Scientist: The target is human proteasome assembly chaperone 4: MEGLVVAAGGDVSLHNFSARLWEQLVHFHVMRLTDSLFLWVGATPHLRNLAVAMCSRYDSIPVSTSLLGDTSDTTSTGLAQRLARKTNKQVFVSYNLQNTDSNFALLVENRIKEEMEAFPEKF

The starting antibody Fv is: VH: QVQLQESGAGLVKPSETLSLTCGVAGGSISSYSWSWIRQPPGKGLEWIGEISPRRKTHYNPSLKSRVTISVDTSKSQFSLKLSSVTAADTAVYYCARTSPSYSSGGALDYWGQGTLVTVSS VL: DIQMTQSPSILSASVGDRVTITCRASQSISNLLAWYQQKPGKAPTLVIYDASRLASGVPSRFSGTESGTEFTLTISSLQPDDFATYYCQQIYSIPWTFGQGTKLEIK

Where do they meet?

Colleague: Numbering sequentially along each chain, the antibody covers the target strand from Phe17 to Leu21, the following Trp22 and Glu23, and a helix bearing Arg111 and Glu114. The structures come from modelling, and every effect on binding is predicted from them rather than measured.

Scientist: Light-chain Ser30 hydrogen-bonds to target Ser18. What does S30G do?

Colleague: Predicted affinity holds steady, so the starting design remains the incumbent, our best so far. Glycine makes no lasting contact, suggesting that this bond is dispensable or offset elsewhere.

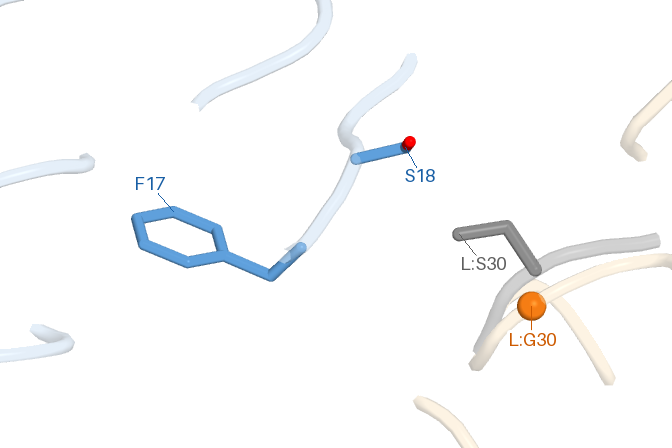
Light-chain S30G, with the old side chain gray, the new residue orange, and target Phe17 and Ser18 blue. Dashes in these pictures mark polar contacts in a single prediction; the text counts only contacts that most of the models share.

Scientist: And light-chain Y92W, where tyrosine rests against target Leu25?

Colleague: Predicted binding is similar, and the incumbent stays. Tryptophan keeps that contact and adds target His27 and a backbone bond to Arg20, but light-chain Ser30 loses its bond, perhaps cancelling the gain.

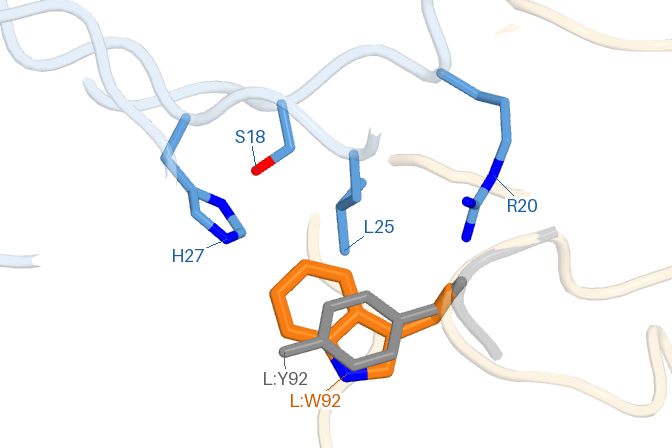
Light-chain Y92W beside target Arg20, Leu25 and His27.

Scientist: Heavy-chain Ser101 and Gly105 graze target Arg20, while the Ser103 backbone bonds to target Arg111. What about S101W/S103H/G105Y?

Colleague: Predicted affinity hardly moves, so they are dropped. Histidine bonds to target Arg20 and Glu114, and tyrosine to Glu23, while tryptophan finds no steady partner. The antibody shifts, losing contacts with target Trp22 and a salt bridge to Glu23, apparently an even trade.

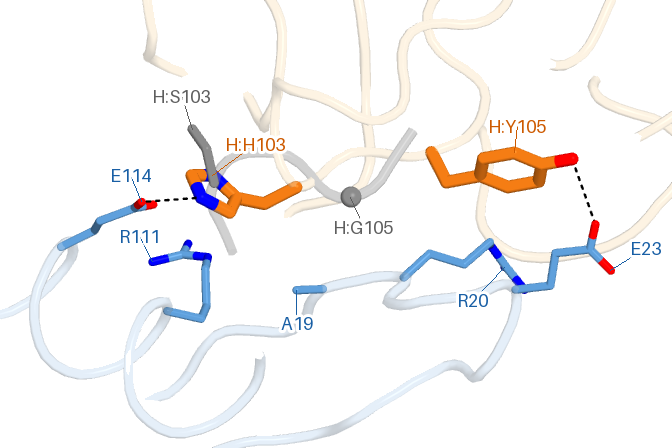
Heavy-chain S103H/G105Y with target Arg20, Glu23, Arg111 and Glu114.

Scientist: Consider heavy-chain K56H with light-chain L32I/Y92S. The lysine touches target Glu23, the leucine Ser18 and Ala19, and the tyrosine Leu25.

Colleague: This candidate is a far poorer predicted binder. It cannot be placed reliably on the target, and no single replacement can be blamed.

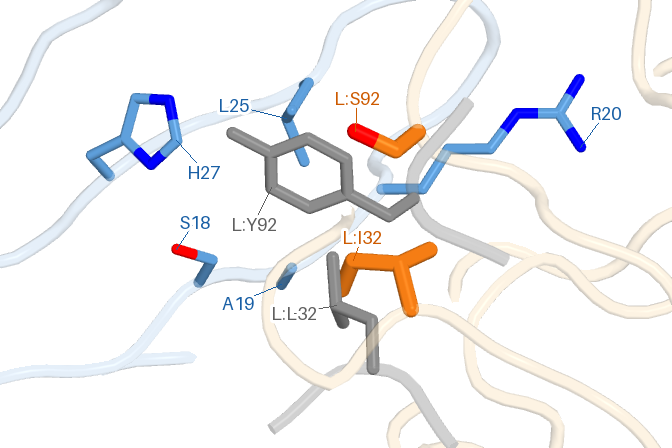
Light-chain L32I/Y92S with target Ser18, Ala19 and Leu25.

Scientist: What about light-chain L32W alone, at that contact with target Ser18 and Ala19?

Colleague: Predicted affinity decreases sharply, with no dependable binding geometry. Leucine may fit against the strand in a way tryptophan cannot.

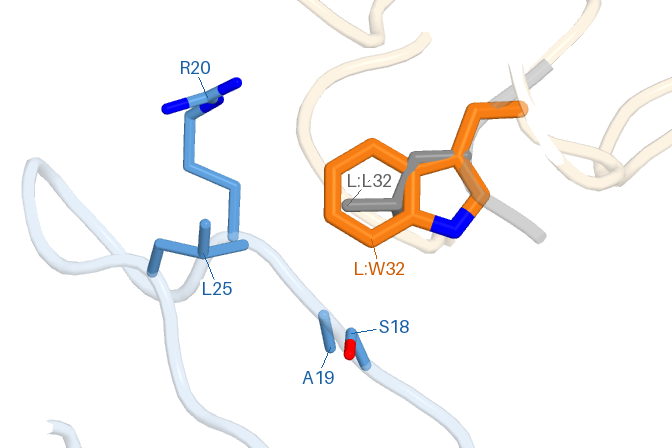
Light-chain L32W with target Ser18 and Ala19.

Scientist: Heavy-chain Thr98 and Pro100 lack steady contacts, and light-chain Trp96 lies against target Arg20. How does heavy-chain T98Y/P100Y with light-chain W96Y fare?

Colleague: Predicted affinity increases, making this the incumbent. Heavy-chain Tyr98 touches target Arg20 and bonds to its backbone, while heavy-chain Tyr100 meets target Leu21, Trp22 and Leu107. Light-chain Tyr96 retains the old contact. Covering that hydrophobic patch plausibly helps, though the three contributions are not separated.

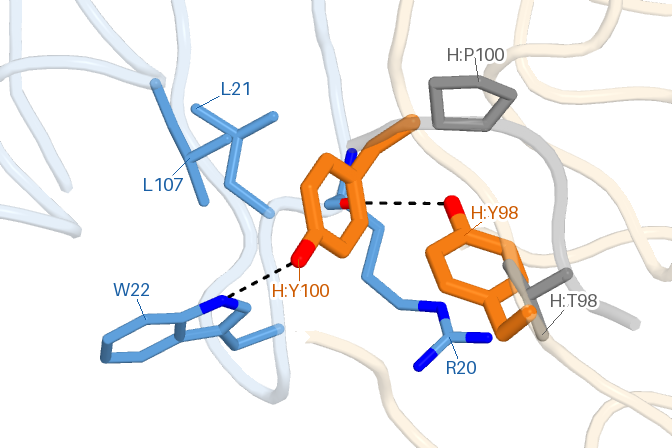
Heavy-chain T98Y/P100Y with target Arg20, Leu21, Trp22 and Leu107.

Scientist: Light-chain Ile91 only brushes target Arg20. What follows from I91S?

Colleague: It gives a better predicted binder and is kept. Serine also makes little contact, but light-chain Tyr96 now bonds to target Arg20 and heavy-chain Tyr100 touches it, while heavy-chain Tyr98 loses its bond. A smaller residue may let its neighbours settle around the arginine.

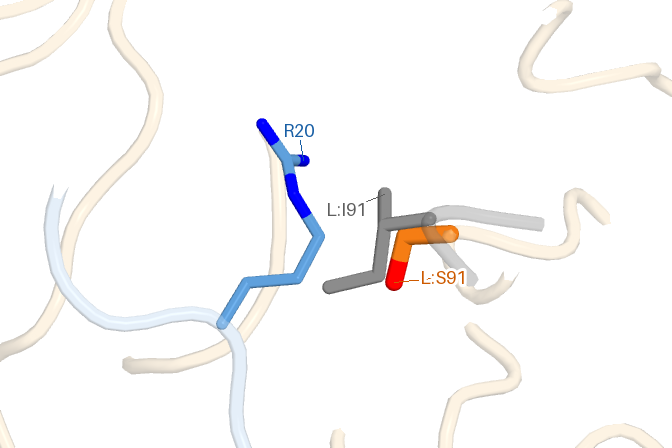
Light-chain I91S beside target Arg20.

Scientist: Take heavy-chain H58F/Y102R/G106N. Histidine touches target Glu23, tyrosine touches Glu114 and bonds to it through its backbone, and glycine has no steady partner.

Colleague: Predicted affinity is about level, leaving the incumbent in place. Phenylalanine and arginine preserve the old contacts. Asparagine reaches target Ala19 and the Arg20 backbone, so the contacts do not explain the lack of gain.

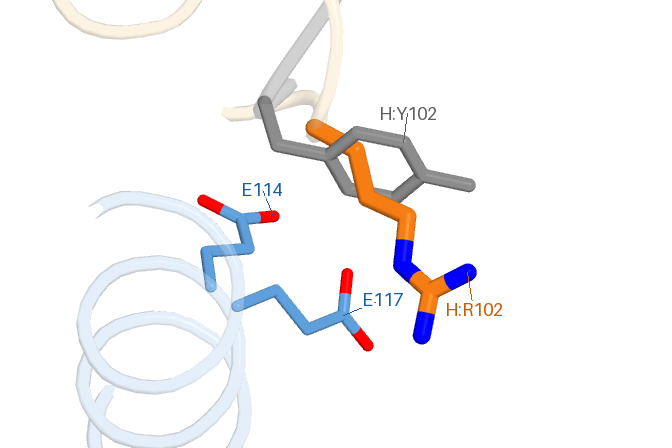
Heavy-chain Y102R beside target Glu114 and Glu117.

Scientist: Suppose heavy-chain Y102R/G106N comes instead with light-chain I94Y, where isoleucine makes no lasting contact?

Colleague: That candidate is a better predicted binder and becomes the incumbent. Arginine now forms a salt bridge with target Glu117, asparagine again bonds to the target Arg20 backbone, and tyrosine lies against Arg20. Charge pairing and fuller coverage of the strand may together outweigh a lost salt bridge from heavy-chain Glu50 to target Arg20.

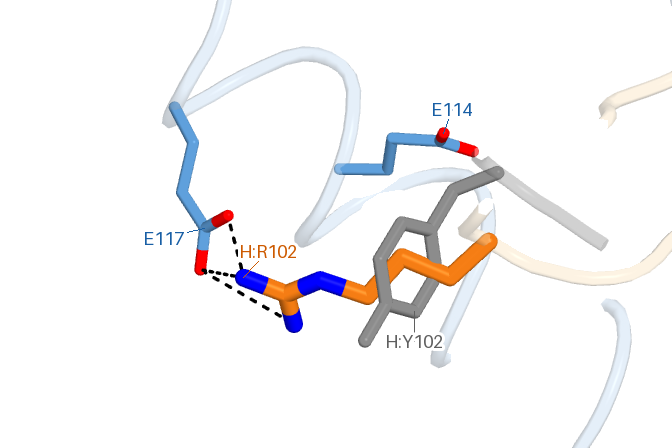
Heavy-chain Y102R with target Glu114 and Glu117.

Scientist: What does light-chain Y94F do to that contact with target Arg20?

Colleague: Predicted affinity is essentially unchanged, and tyrosine stays. Phenylalanine touches the same residue, so the hydroxyl seems unnecessary.

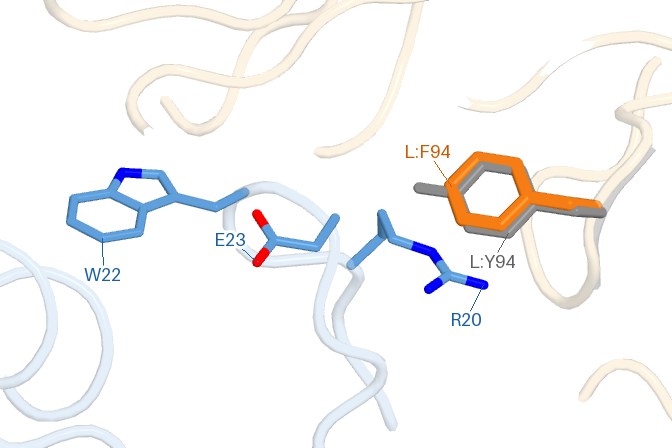
Light-chain Y94F with target Arg20, Trp22 and Glu23.

Scientist: How about heavy-chain S33Y/R102H with light-chain S30F? The heavy-chain serine skims target Trp22, the arginine pairs with Glu117, and the light-chain serine bonds to Ser18.

Colleague: There is a large decrease in predicted affinity. Tyrosine bonds to the target backbone at Trp22 and Glu23, histidine bonds to Glu114, and phenylalanine touches His27. Salt bridges to target Glu117 and Glu23 disappear along with the serine's bonds, which may be the cost.

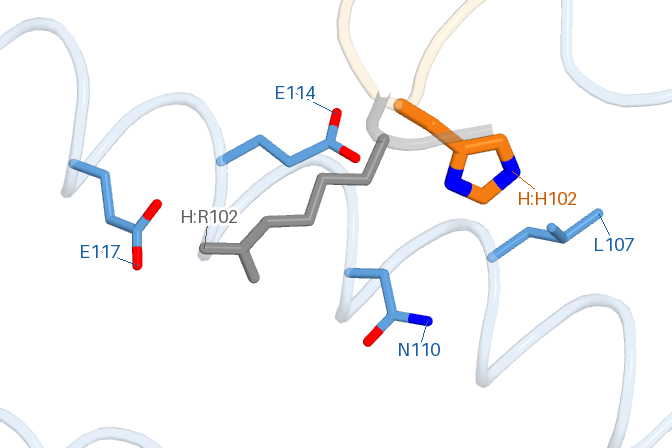
Heavy-chain R102H near target Glu114 and Glu117.

Scientist: And heavy-chain P53I/Y100E with light-chain Y49H? Proline rests on target Trp22, the heavy-chain tyrosine covers the hydrophobic patch, and the light-chain tyrosine grazes target Glu114.

Colleague: Predicted affinity decreases. Isoleucine makes only glancing contact, and histidine nothing steady. Glutamate bonds to the target Trp22 backbone but gives up packing against Trp22 and Leu107, so reduced hydrophobic coverage may contribute.

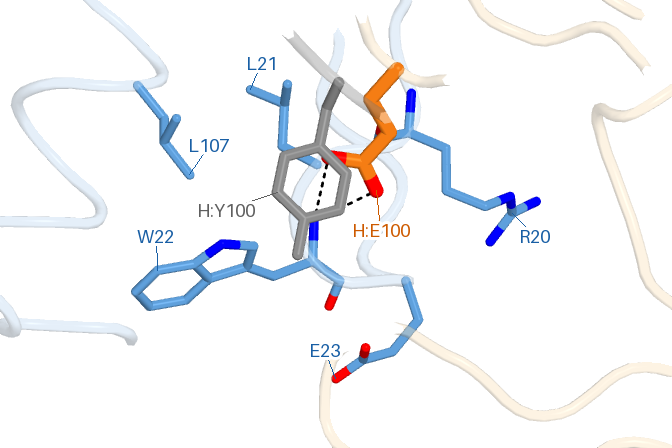
Heavy-chain Y100E with target Leu21, Trp22 and Leu107.

Scientist: Heavy-chain Arg102 pairs with target Glu117. What if R102Y restores the tyrosine?

Colleague: The two are comparable predicted binders, so arginine stays. Tyrosine touches target Glu114 and Glu117 and hydrogen-bonds to both, suggesting that a positive charge is optional here.

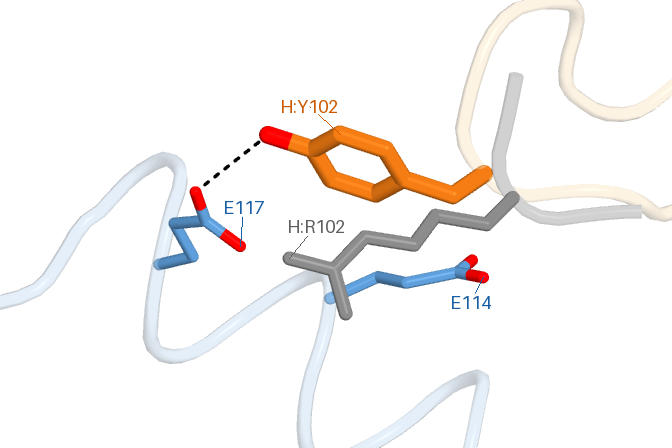
Heavy-chain R102Y beside target Glu114 and Glu117.

Scientist: What happens with light-chain L32E, where leucine still meets target Ser18 and Ala19?

Colleague: Predicted affinity decreases steeply, and no reliable arrangement emerges. Burying a charge where leucine fitted is probably unfavourable.

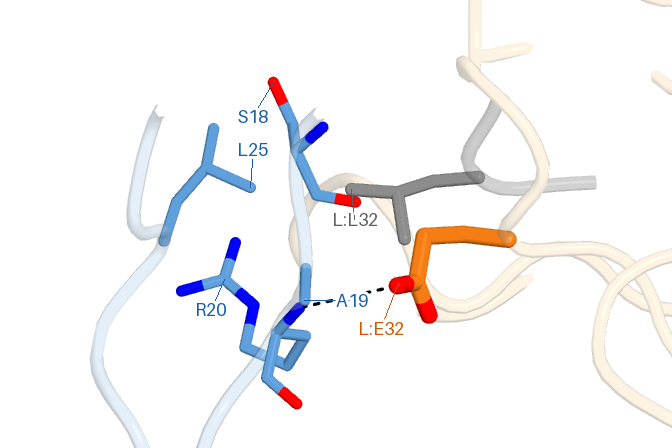
Light-chain L32E with target Ser18 and Ala19.

Scientist: Light-chain Tyr96 hydrogen-bonds to target Arg20. How does Y96E compare?

Colleague: It makes little difference to predicted affinity and is not kept. Glutamate scarcely reaches the arginine and forms no salt bridge. New contacts elsewhere may compensate for the lost bond.

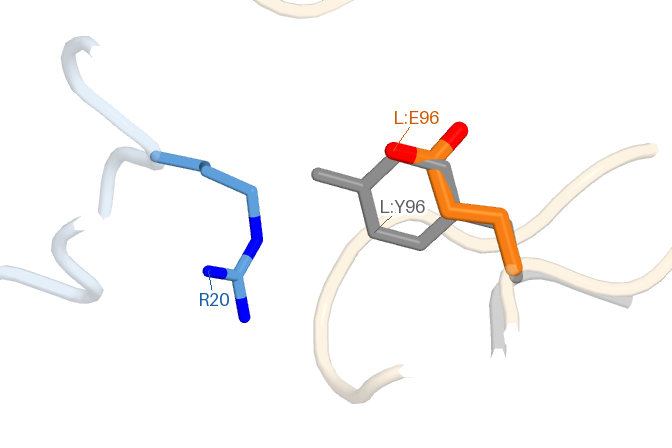
Light-chain Y96E beside target Arg20.

Scientist: Consider heavy-chain Y100P with light-chain S91G/S93K. Tyrosine covers the hydrophobic patch, the light-chain Ser91 backbone bonds to target Arg20, and the other serine brushes it.

Colleague: The result is a much poorer predicted binder. Proline retains only target Leu21, glycine loses the bond, and lysine finds no stable partner. Losing the ring's contacts with target Trp22 and Leu107 is one plausible cause.

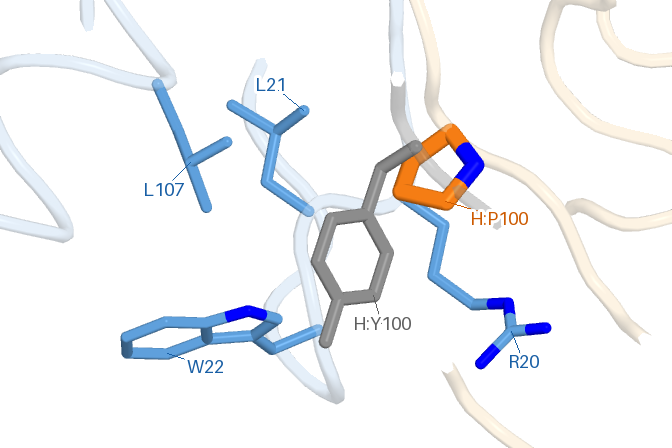
Heavy-chain Y100P with target Leu21, Trp22 and Leu107.

Scientist: What of heavy-chain H58F/Y98I/Y100F? Those positions touch target Glu23, Arg20 and the hydrophobic patch, respectively.

Colleague: Predicted affinity decreases. Heavy-chain Phe58 keeps its contact, Ile98 has none, and Phe100 exchanges target Leu107 for Arg20. Heavy-chain Asn106 also loses its bond, so a looser hold on the strand may be responsible.

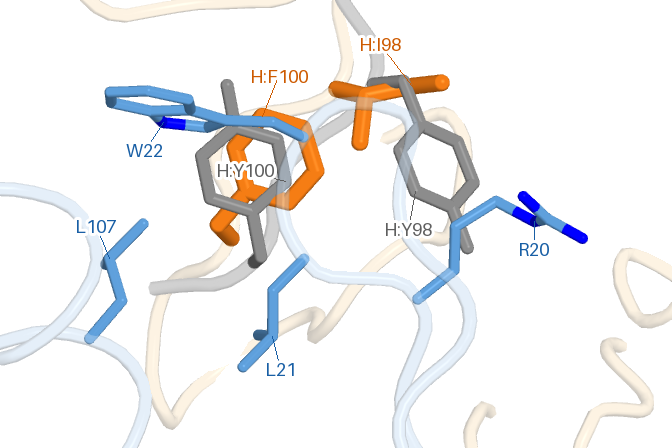
Heavy-chain Y98I/Y100F with target Arg20, Leu21, Trp22 and Leu107.

Scientist: And light-chain L32Y, replacing the leucine against target Ser18 and Ala19?

Colleague: It is a far poorer predicted binder. Tyrosine reaches target Arg20 and bonds to its backbone, but the antibody moves, shedding heavy-chain contacts with target Glu23 and Arg20. Like tryptophan and glutamate, it seems unable to reproduce leucine's compact, nonpolar fit.

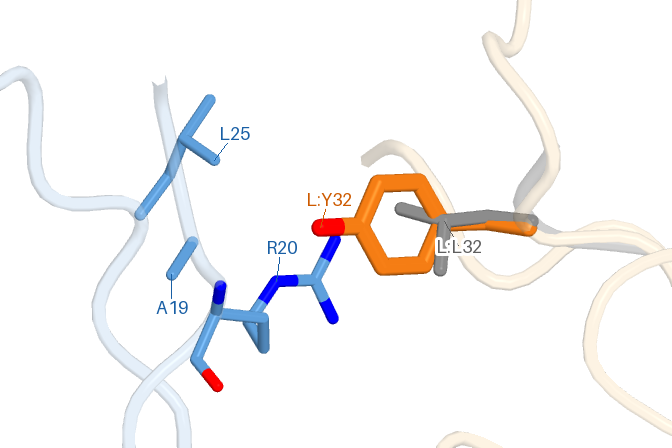
Light-chain L32Y near target Ala19, Arg20 and Leu25, with the old binder overlaid on the new pose.

Scientist: How does heavy-chain Y100Q/N106E with light-chain Y94F fare? The heavy-chain tyrosine covers the patch, asparagine holds target Ala19 and Arg20, and the light-chain tyrosine touches Arg20.

Colleague: Predicted affinity decreases greatly. Glutamate and phenylalanine preserve the old contacts, while glutamine bonds to the target backbone but leaves Leu21 and Leu107. Heavy-chain Ser52 also releases target Glu23. Phenylalanine alone is tolerated, which points toward the heavy-chain pair.

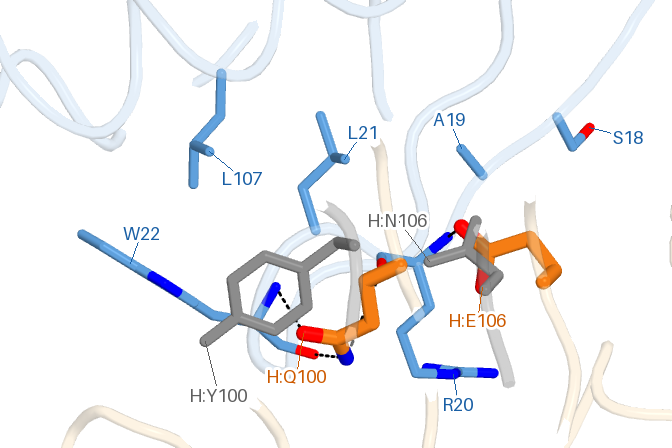
Heavy-chain Y100Q/N106E with target Ala19, Arg20, Leu21, Trp22 and Leu107.

Scientist: Which design comes out best overall?

Colleague: The one carrying heavy-chain T98Y/P100Y/Y102R/G106N and light-chain I91S/I94Y/W96Y. It is a far better predicted binder than the start, with a confidently modelled interface: VH: QVQLQESGAGLVKPSETLSLTCGVAGGSISSYSWSWIRQPPGKGLEWIGEISPRRKTHYNPSLKSRVTISVDTSKSQFSLKLSSVTAADTAVYYCARYSYSRSSGNALDYWGQGTLVTVSS VL: DIQMTQSPSILSASVGDRVTITCRASQSISNLLAWYQQKPGKAPTLVIYDASRLASGVPSRFSGTESGTEFTLTISSLQPDDFATYYCQQSYSYPYTFGQGTKLEIK

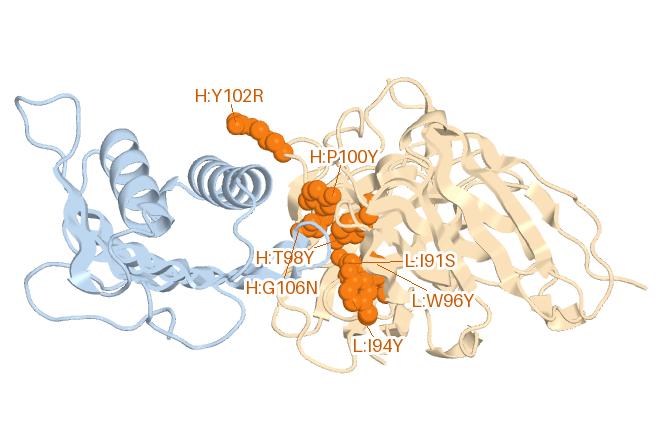
The final complex, with the target pale blue, the binder pale orange, and side chains that differ from the start as orange spheres.

Scientist: So what does this target want from a binder?

Colleague: The predictions favor surrounding target Arg20 with heavy-chain Tyr98 and Asn106, an aromatic ring at light-chain 94, and a small serine at light-chain 91. They also favor heavy-chain Tyr100 across target Leu21, Trp22 and Leu107. Only the serine's benefit is isolated; the others arrive in groups.

At the edges, the favored design keeps heavy-chain Ser52, Pro53 and Arg54 against target Trp22 and Glu23, and light-chain Asp50 and Arg53 paired with target Arg111 and Glu114. Either arginine or tyrosine at heavy-chain 102 suits the helix's glutamates.

Above all, the predictions favor keeping light-chain Leu32 and avoiding large rings or an acidic side chain there. They also discourage giving up heavy-chain Tyr100, since every combination that removes it is a poorer predicted binder, even when new hydrogen bonds form.